The binder covered a largely helical surface of a tail assembly chaperone from Pseudomonadota, where exposed hydrophobic side chains ran alongside acidic ones. All structures and effects on binding described here were computed, not measured.

Target sequence: MAKIKSLVGAPPEFHLPIALKDLDGSDAEVIFKCVGRTLRDWHPLAIKRITDDANAMLEVEEAREALEAKSDEPAAAAPKRKTKATRFEISDEDLQQSIDKGLVQTTEIIREVATGWDLDDEFTDANIALLCSRFPGVHQKLWQAYDARIRGDRLGN

Starting 80-residue minibinder: SREEKLIRYAKAAVRAFMRTGAGPDDIDTEEADNAVITAKKNDDGTITATATVTTDEGTTVYEYIVRIEDGELIDIERIK

The predicted pose of the binder on its target:
Amino acid sequence: MAKIKSLVGAPPEFHLPIALKDLDGSDAEVIFKCVGRTLRDWHPLAIKRITDDANAMLEVEEAREALEAKSDEPAAAAPKRKTKATRFEISDEDLQQSIDKGLVQTTEIIREVATGWDLDDEFTDANIALLCSRFPGVHQKLWQAYDARIRGDRLGN
Amino acid sequence: SREEKLIRYAKAAVRAFMRTGAGPDDIDTEEADNAVITAKKNDDGTITATATVTTDEGTTVYEYIVRIEDGELIDIERIK
């Protein structure tokens, strides 16, 4: 058990194990090397991420409502179904732009809190994208675990 | 209305918090997206939001305090 010797600053880094499910249902784990921050330093960054995500959600909701308001079938409001959005044809450029934006956002989220991992692969943008492609949602799991650790959501606190 | 927009923004902020913030450990993105969120403005200017998550295992209710100033999110805290 380490004794606290100074109240100034945070440990420069710490490790977070992130549990994942592979496609065959087997358990997998990646241990991220995370940037140490105090709550005072982390809180503004966390709030900015939450704000950006909230605004993105509102933008999508407003676009959806605008399309519904322009529908020629006003009586189509009867079924409230949990179905995927109806897909329509998307140009190759629009699809590529959407993929690129998603990969940049995912990489930014991981790099915001981590500088490395225990994988044999180098911690690069390309390999981060491969990880996120194989384990969708790993960036959210990491971000949530990191935020919880900084806020003191540990055993006994 | 201005209050309706504020409440709508607070709900979006809570959903974003549940997806990407320090939400409950057992809430995934799909559960956060399907949560029913209600919110009301308090006398001190904060907003109390209630998120109801329903799964096959049951229903869980979470509570948050949201502070928004000049149209900008200042803080979200889970209180239950």

The binder's first helix supplied most of the starting interface. Its Tyr9, Ala12, Arg15, Ala16, Phe17 and Arg19 lay along target Ile50, Asp53, Ala54, Met57 and Leu58, and its Arg8 formed salt bridges with target Glu61 and Glu65. From the fourth strand, binder Leu73 rested against target Ile47 and Ile50. Each mutant was built on and compared with the best design so far, termed the template.

## Mutant 1: Thr29Leu

Thr29, in the binder's second helix, only grazed target Gln140. The Thr29Leu mutant was predicted to bind about as strongly as the template. Leucine made the same marginal contact, suggesting that the added hydrophobic surface found little to cover. Threonine was retained.

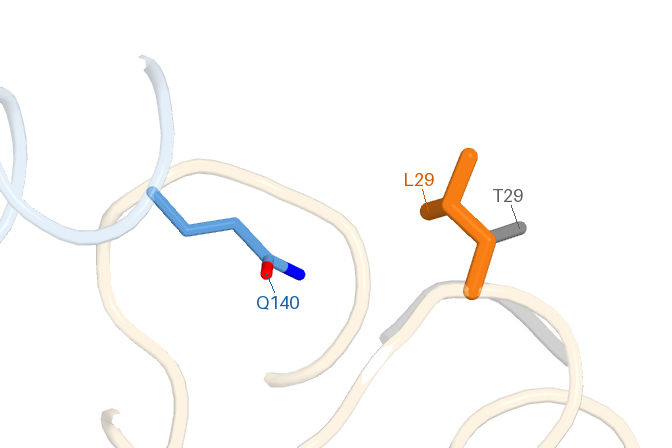
Thr29Leu beside target Gln140, with the old binder laid onto the new pose, the old side chain in gray, the new one in orange and the target residue in blue. Each close-up shows one of several predicted models, with close polar atoms joined by dashes; the text follows the consensus of the predictions, so the two can differ.

## Mutant 2: Asp75Ala

Binder Asp75, on the fourth strand, lightly touched target His43 and Ile47. When Asp75Ala was introduced, modelled binding stayed about the same. Alanine remained at the fringe of both residues, so the carboxylate probably contributed little. The template was unchanged.

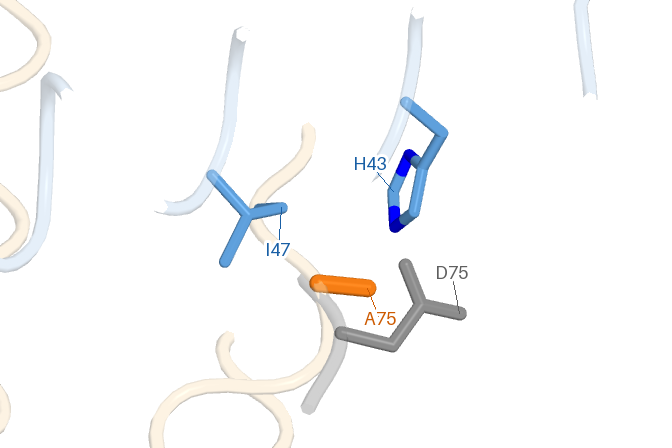
Asp75Ala with target His43 and Ile47.

## Mutant 3: Ala16Arg

In the binder's first helix, Ala16 nestled among target Ile50, Asp53, Ala54 and Met57. Introducing Ala16Arg severely compromised the predicted affinity. The mutant could not be placed reliably on the target, leaving its contacts unknown. A long, charged side chain probably could not fit where a methyl group had let the helices approach closely, and alanine was kept.

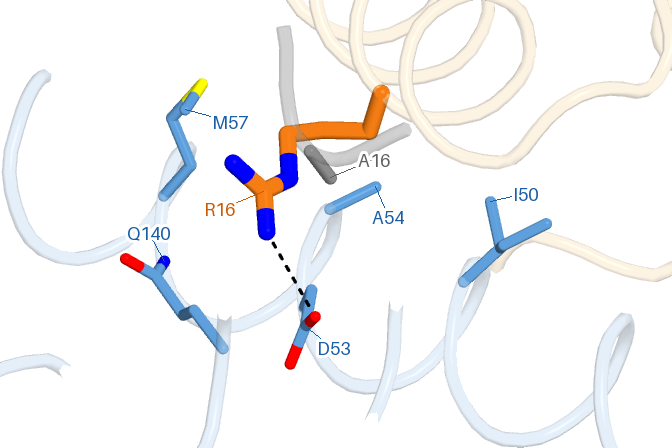
Ala16Arg with target Ile50, Asp53, Ala54, Met57 and Gln140.

## Mutant 4: Ala22Met

Ala22, in a binder loop, barely reached target Trp143. For Ala22Met, the prediction was better binding. Methionine packed against target Ala46, Trp143 and Asp147; elsewhere, binder Asp75 settled against target His43, and binder Ala16 lost its packing with target Met57. The flexible, nonpolar side chain likely filled space between two target helices that alanine had left open. This mutant became the template.

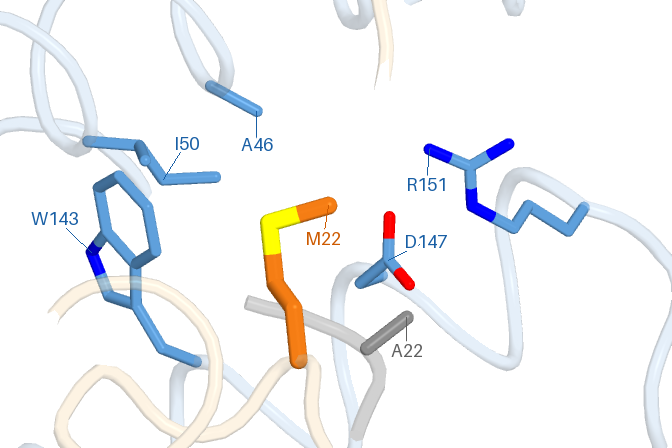
Ala22Met among target Ala46, Ile50, Trp143, Asp147 and Arg151.

## Mutant 5: Ala13Phe

Ala13, in the binder's first helix, made glancing contact with target Ile50 and Ala54. For the Ala13Phe mutant, the computed affinity declined. The ring lay against target Thr51 and Ala54, and binder Arg8 and Met22 gained packing with target Leu58 and Ile50, respectively, while binder Asp75 lost its packing with target His43. These contacts did not readily explain the decline. The replacement was dropped.

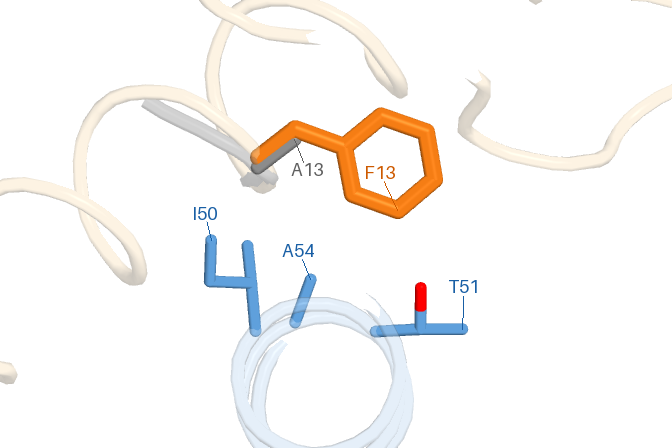
Ala13Phe with target Ile50, Thr51 and Ala54.

## Mutant 6: Ile76Tyr

Binder Ile76, on the fourth strand, just brushed target Ile50. The Ile76Tyr mutant was predicted to bind far more weakly than the template. Tyrosine packed against target Ile47, Ile50 and Arg151 and hydrogen-bonded to the arginine. However, binder Ala16 lost its packing with target Ala54, as did binder Met22 with target Ala46 and Asp147. The large ring may have made its contacts at the expense of more valuable ones. Isoleucine stayed.

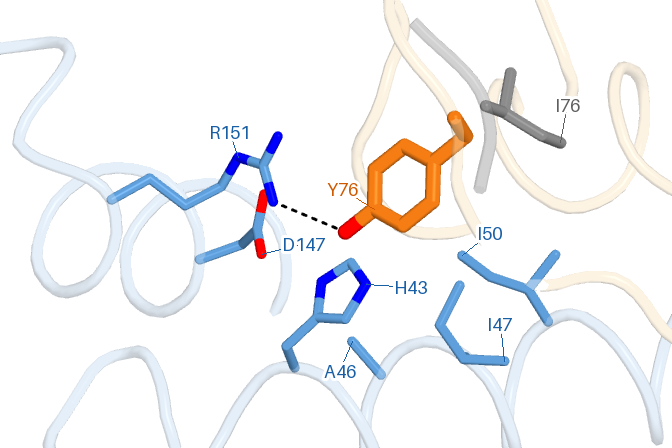
Ile76Tyr with target His43, Ala46, Ile47, Ile50, Asp147 and Arg151.

## Mutant 7: Thr29Glu

Binder Thr29 still made only slight contact with target Gln140. When Thr29Glu was introduced, predicted binding improved. Glutamate lay against target His139 and hydrogen-bonded to it, although binder Asp75 no longer packed against target His43. Its reach and hydrogen-bonding ability together probably supplied what neither threonine nor leucine had offered. Glu29 joined Met22 in the template.

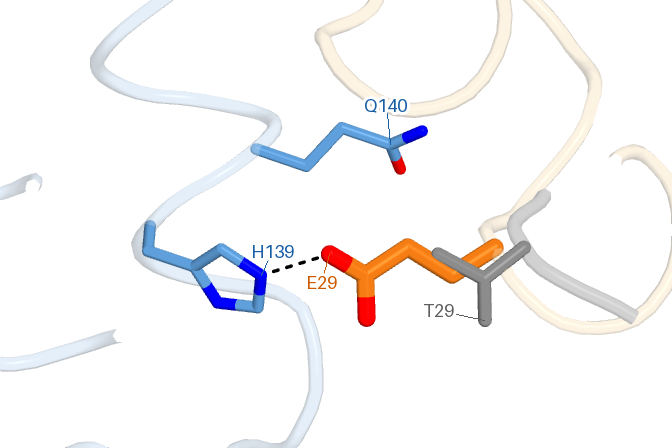
Thr29Glu beside target His139 and Gln140.

## Mutant 8: Glu29Ala

Glu29Ala shortened the binder side chain that had packed against and hydrogen-bonded to target His139. The replacement gave a lower modelled affinity. Alanine merely skimmed target Gln140, and binder Thr20 lost its packing with target Arg49. This supported the inference that the histidine contact was useful, and glutamate was retained.

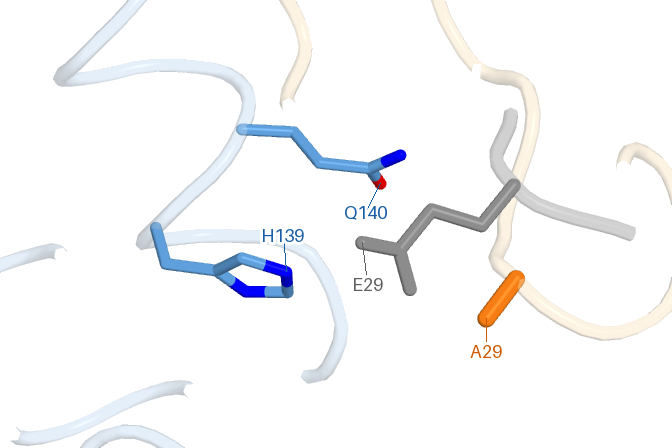
Glu29Ala beside target His139 and Gln140.

## Mutant 9: Pro24Lys

Pro24, in a binder loop, had no consistent contact with the target. In short, Pro24Lys was expected to bind better. Lysine formed a salt bridge with Asp153 in a target loop. The gain could have come from that pairing, from freeing the backbone of proline's constraint, or from both. Lys24 was carried forward.

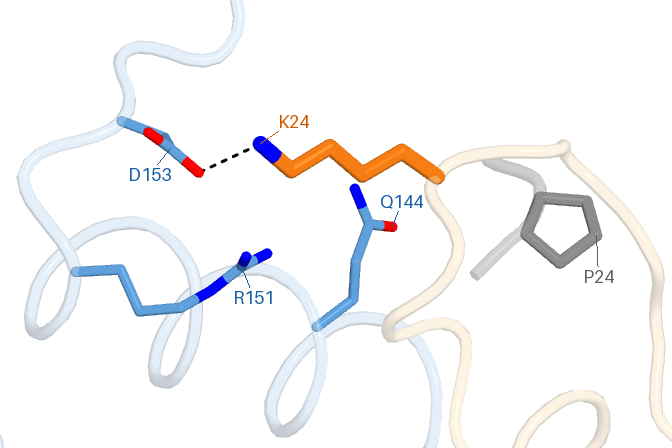
Pro24Lys with target Gln144, Arg151 and Asp153.

## Mutant 10: Ile76Leu

Binder Ile76 sat at the margin of target Ile50. For the Ile76Leu mutant, the predicted affinity held steady. Leucine lightly touched target Ile47 instead, consistent with an edge position where aliphatic side chains of equal size were interchangeable. The template kept isoleucine.

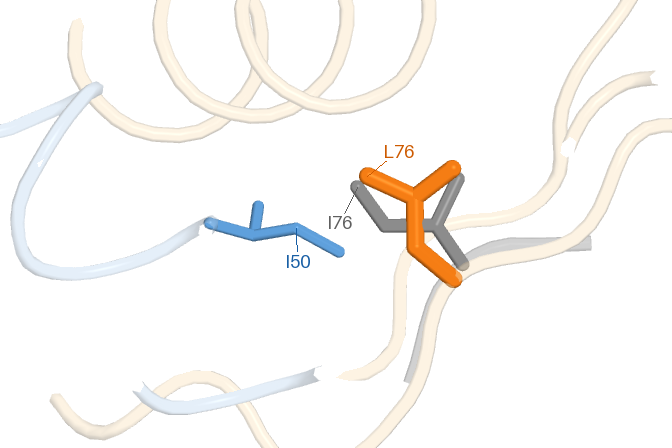
Ile76Leu near target Ile50.

## Mutant 11: Glu30Lys

Glu30, in the binder's second helix, had no lasting partner on the target. The Glu30Lys mutant was computed to bind about as strongly as the template. Lysine found no steady partner either, which probably explained why reversing the charge mattered so little. It was not adopted.

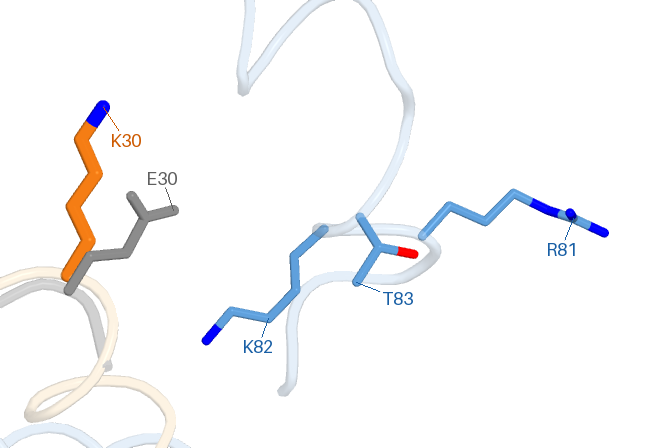
Glu30Lys with target Arg81, Lys82 and Thr83.

## Mutant 12: Lys24Glu

Binder Lys24 formed a salt bridge with target Asp153. With Lys24Glu introduced, predicted binding remained much the same. Glutamate rested against target Gln144 and formed its own salt bridge with target Arg151. The target apparently offered a partner for either charge, although the absence of proline might also have been the shared benefit. Lysine remained in the template.

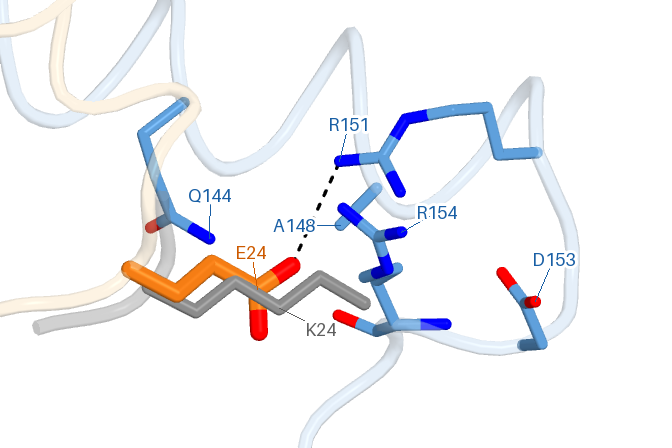
Lys24Glu with target Gln144, Ala148, Arg151, Asp153 and Arg154.

## Mutant 13: Ile27Tyr

Ile27, in a binder loop, made a backbone hydrogen bond with target Gln140. Introducing Ile27Tyr gave a greatly reduced computed affinity. Tyrosine packed against target Gly137 and Gln140 and hydrogen-bonded to the latter, while binder Arg19 and Thr20 gained packing with target Met57 and Trp143, respectively. Yet binder Lys24 lost its salt bridge to target Asp153, and binder Glu29 lost its hold on target His139. Accommodating the ring probably shifted this segment away from its polar partners. The mutant was set aside.

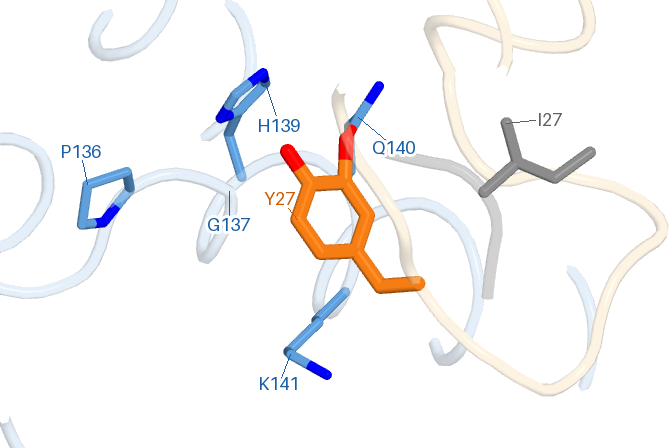
Ile27Tyr with target Pro136, Gly137, His139, Gln140 and Lys141, the old binder laid onto the new pose.

## Mutant 14: Ile76Ser

Ile76Ser placed a small polar residue where the binder's fourth strand had grazed target Ile50. The prediction was essentially no change in binding. Serine made only faint contact with target Ile47, suggesting that the interface did not need hydrophobic bulk here. The template stood.

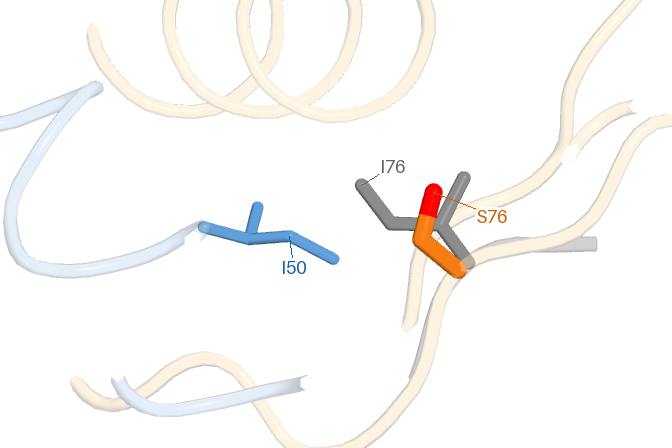
Ile76Ser near target Ile50.

## Mutant 15: Gly21Lys

Binder Gly21, in the loop after the first helix, lay just within reach of target Gln140 and Gln144. For Gly21Lys, the modelled affinity fell. Lysine packed against both glutamines and made a backbone hydrogen bond with Gln144. Binder Ile27 lost its backbone hydrogen bond with target Gln140, and the packing of binder Glu29 moved from target His139 to Gln140. Glycine, which was kept, may have allowed a loop shape that lysine disturbed.

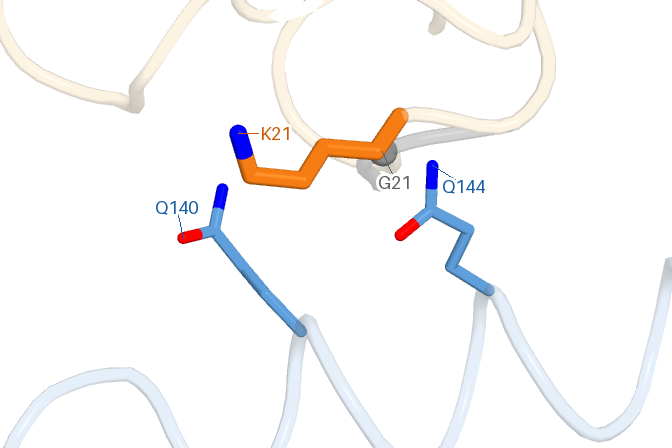
Gly21Lys with target Gln140 and Gln144.

## Mutant 16: Ile74Leu

On the binder's fourth strand, Ile74 made a backbone hydrogen bond with target His43. The Ile74Leu mutant was predicted to bind about as well as the template. The bond persisted, as might be expected when a conservative replacement leaves the main chain available. Isoleucine was retained.

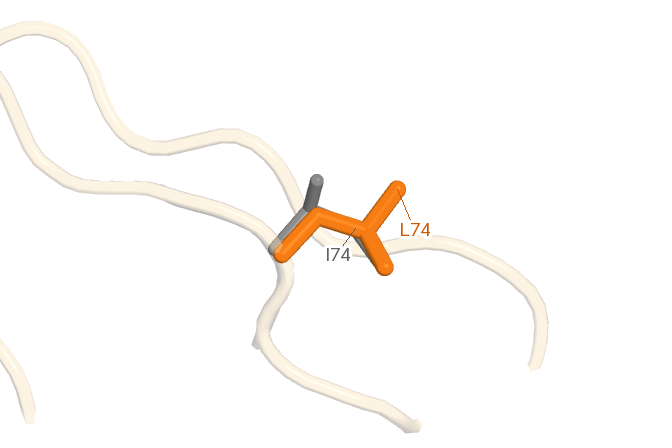
Ile74Leu, with no target residue close enough to be drawn.

## Mutant 17: Ala13Trp

Binder Ala13 only brushed target Ile50 and Ala54. When Ala13Trp was introduced, computed binding stayed about the same. Tryptophan lay against target Thr51 and Ala54, and binder Arg8 gained packing with target Leu58. Phenylalanine had made similar contacts but fared worse, albeit on an earlier template, so neither size nor these contacts explained the difference. Alanine stayed.

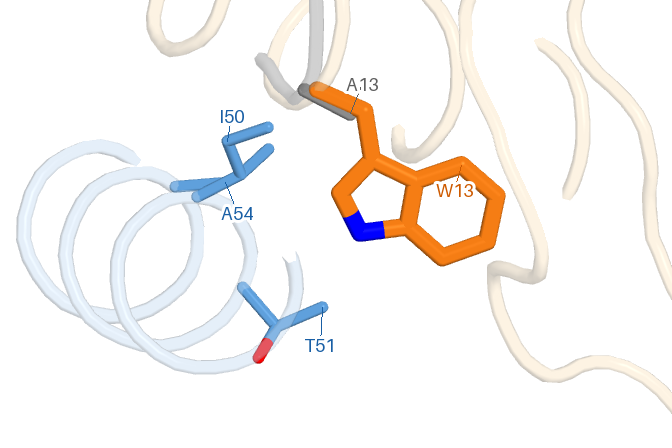
Ala13Trp with target Ile50, Thr51 and Ala54.

## Mutant 18: Met22Tyr

Binder Met22 was seated against target Ala46, Trp143 and Asp147. Introducing Met22Tyr sharply lowered the predicted affinity. Tyrosine kept the contacts with Ala46 and Asp147 and added a hydrogen bond to the aspartate, but no longer packed against Trp143, which binder Thr20 now met. A rigid ring probably could not follow this surface as methionine had. Methionine was kept.

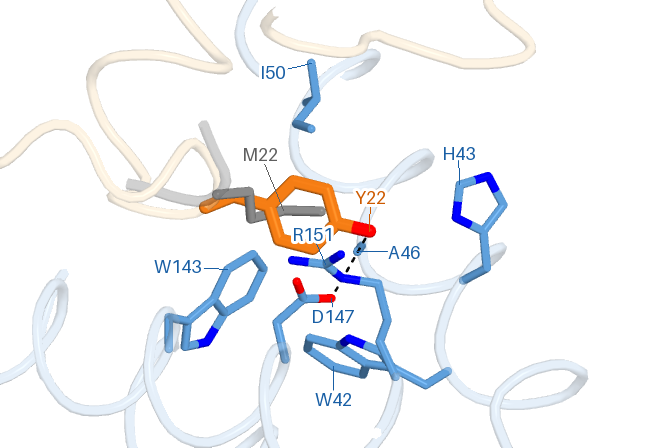
Met22Tyr among target Trp42, His43, Ala46, Ile50, Trp143, Asp147 and Arg151.

## Mutant 19: Asp75Glu

Binder Asp75 lay at the fringe of target His43 and Ile47. For Asp75Glu, little change in binding was expected. Glutamate only skimmed target Ile47 and, like alanine before it, suggested a position that contributed little. It was not carried forward.

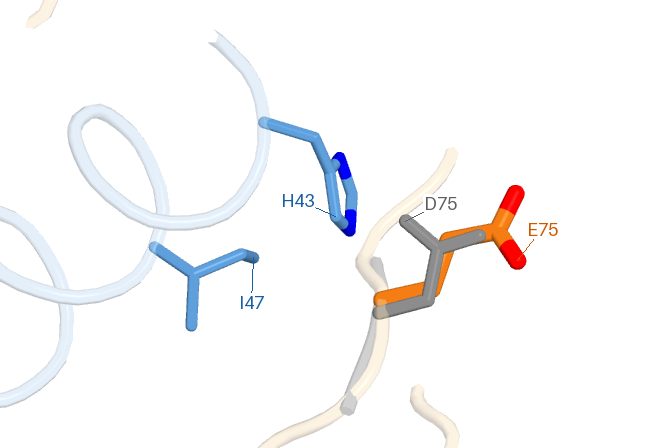
Asp75Glu with target His43 and Ile47.

## The best design and the target's preferences

The best design was Ala22Met + Pro24Lys + Thr29Glu. It was predicted to bind far better than the starting design, and its interface was modelled with confidence.

Final sequence: SREEKLIRYAKAAVRAFMRTGMGKDDIDEEEADNAVITAKKNDDGTITATATVTTDEGTTVYEYIVRIEDGELIDIERIK

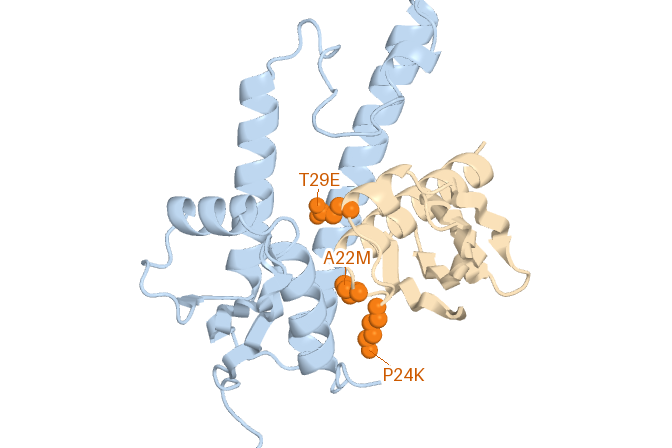
The whole final complex, with the target in pale blue, the binder in pale orange and the side chains of Ala22Met + Pro24Lys + Thr29Glu as orange spheres.

The predictions favored a binder that covered the target's hydrophobic strip from Ile47 to Leu58 and also reached the region from His139 to Asp153. Binder Tyr9, Ala12, Arg15, Ala16, Phe17 and Leu73 covered the strip, with binder Thr20 against target Arg49 and binder Arg8 paired with target Glu61 and Glu65. Of these positions only 16 was varied, and there the small alanine was strongly preferred to arginine.

Beyond the strip, the favored binder residues were a flexible, nonpolar methionine at 22 against target Trp143, a glutamate at 29 to hydrogen-bond with target His139, and either lysine or glutamate in place of proline at 24. Backbone hydrogen bonds linked binder Arg19 and Ile27 to target Gln140, and binder Ile74 to target His43.

Binder positions 30, 74 and 75 tolerated the replacements tried, and 76 accepted leucine or serine. The predictions argued strongly against tyrosine at 22, 27 or 76, and also against lysine in place of Gly21 and phenylalanine at 13, although tryptophan there was neutral. Each of these disfavored residues made new contacts while others were lost, suggesting that a larger side chain should be judged by what it displaces as well as by what it touches.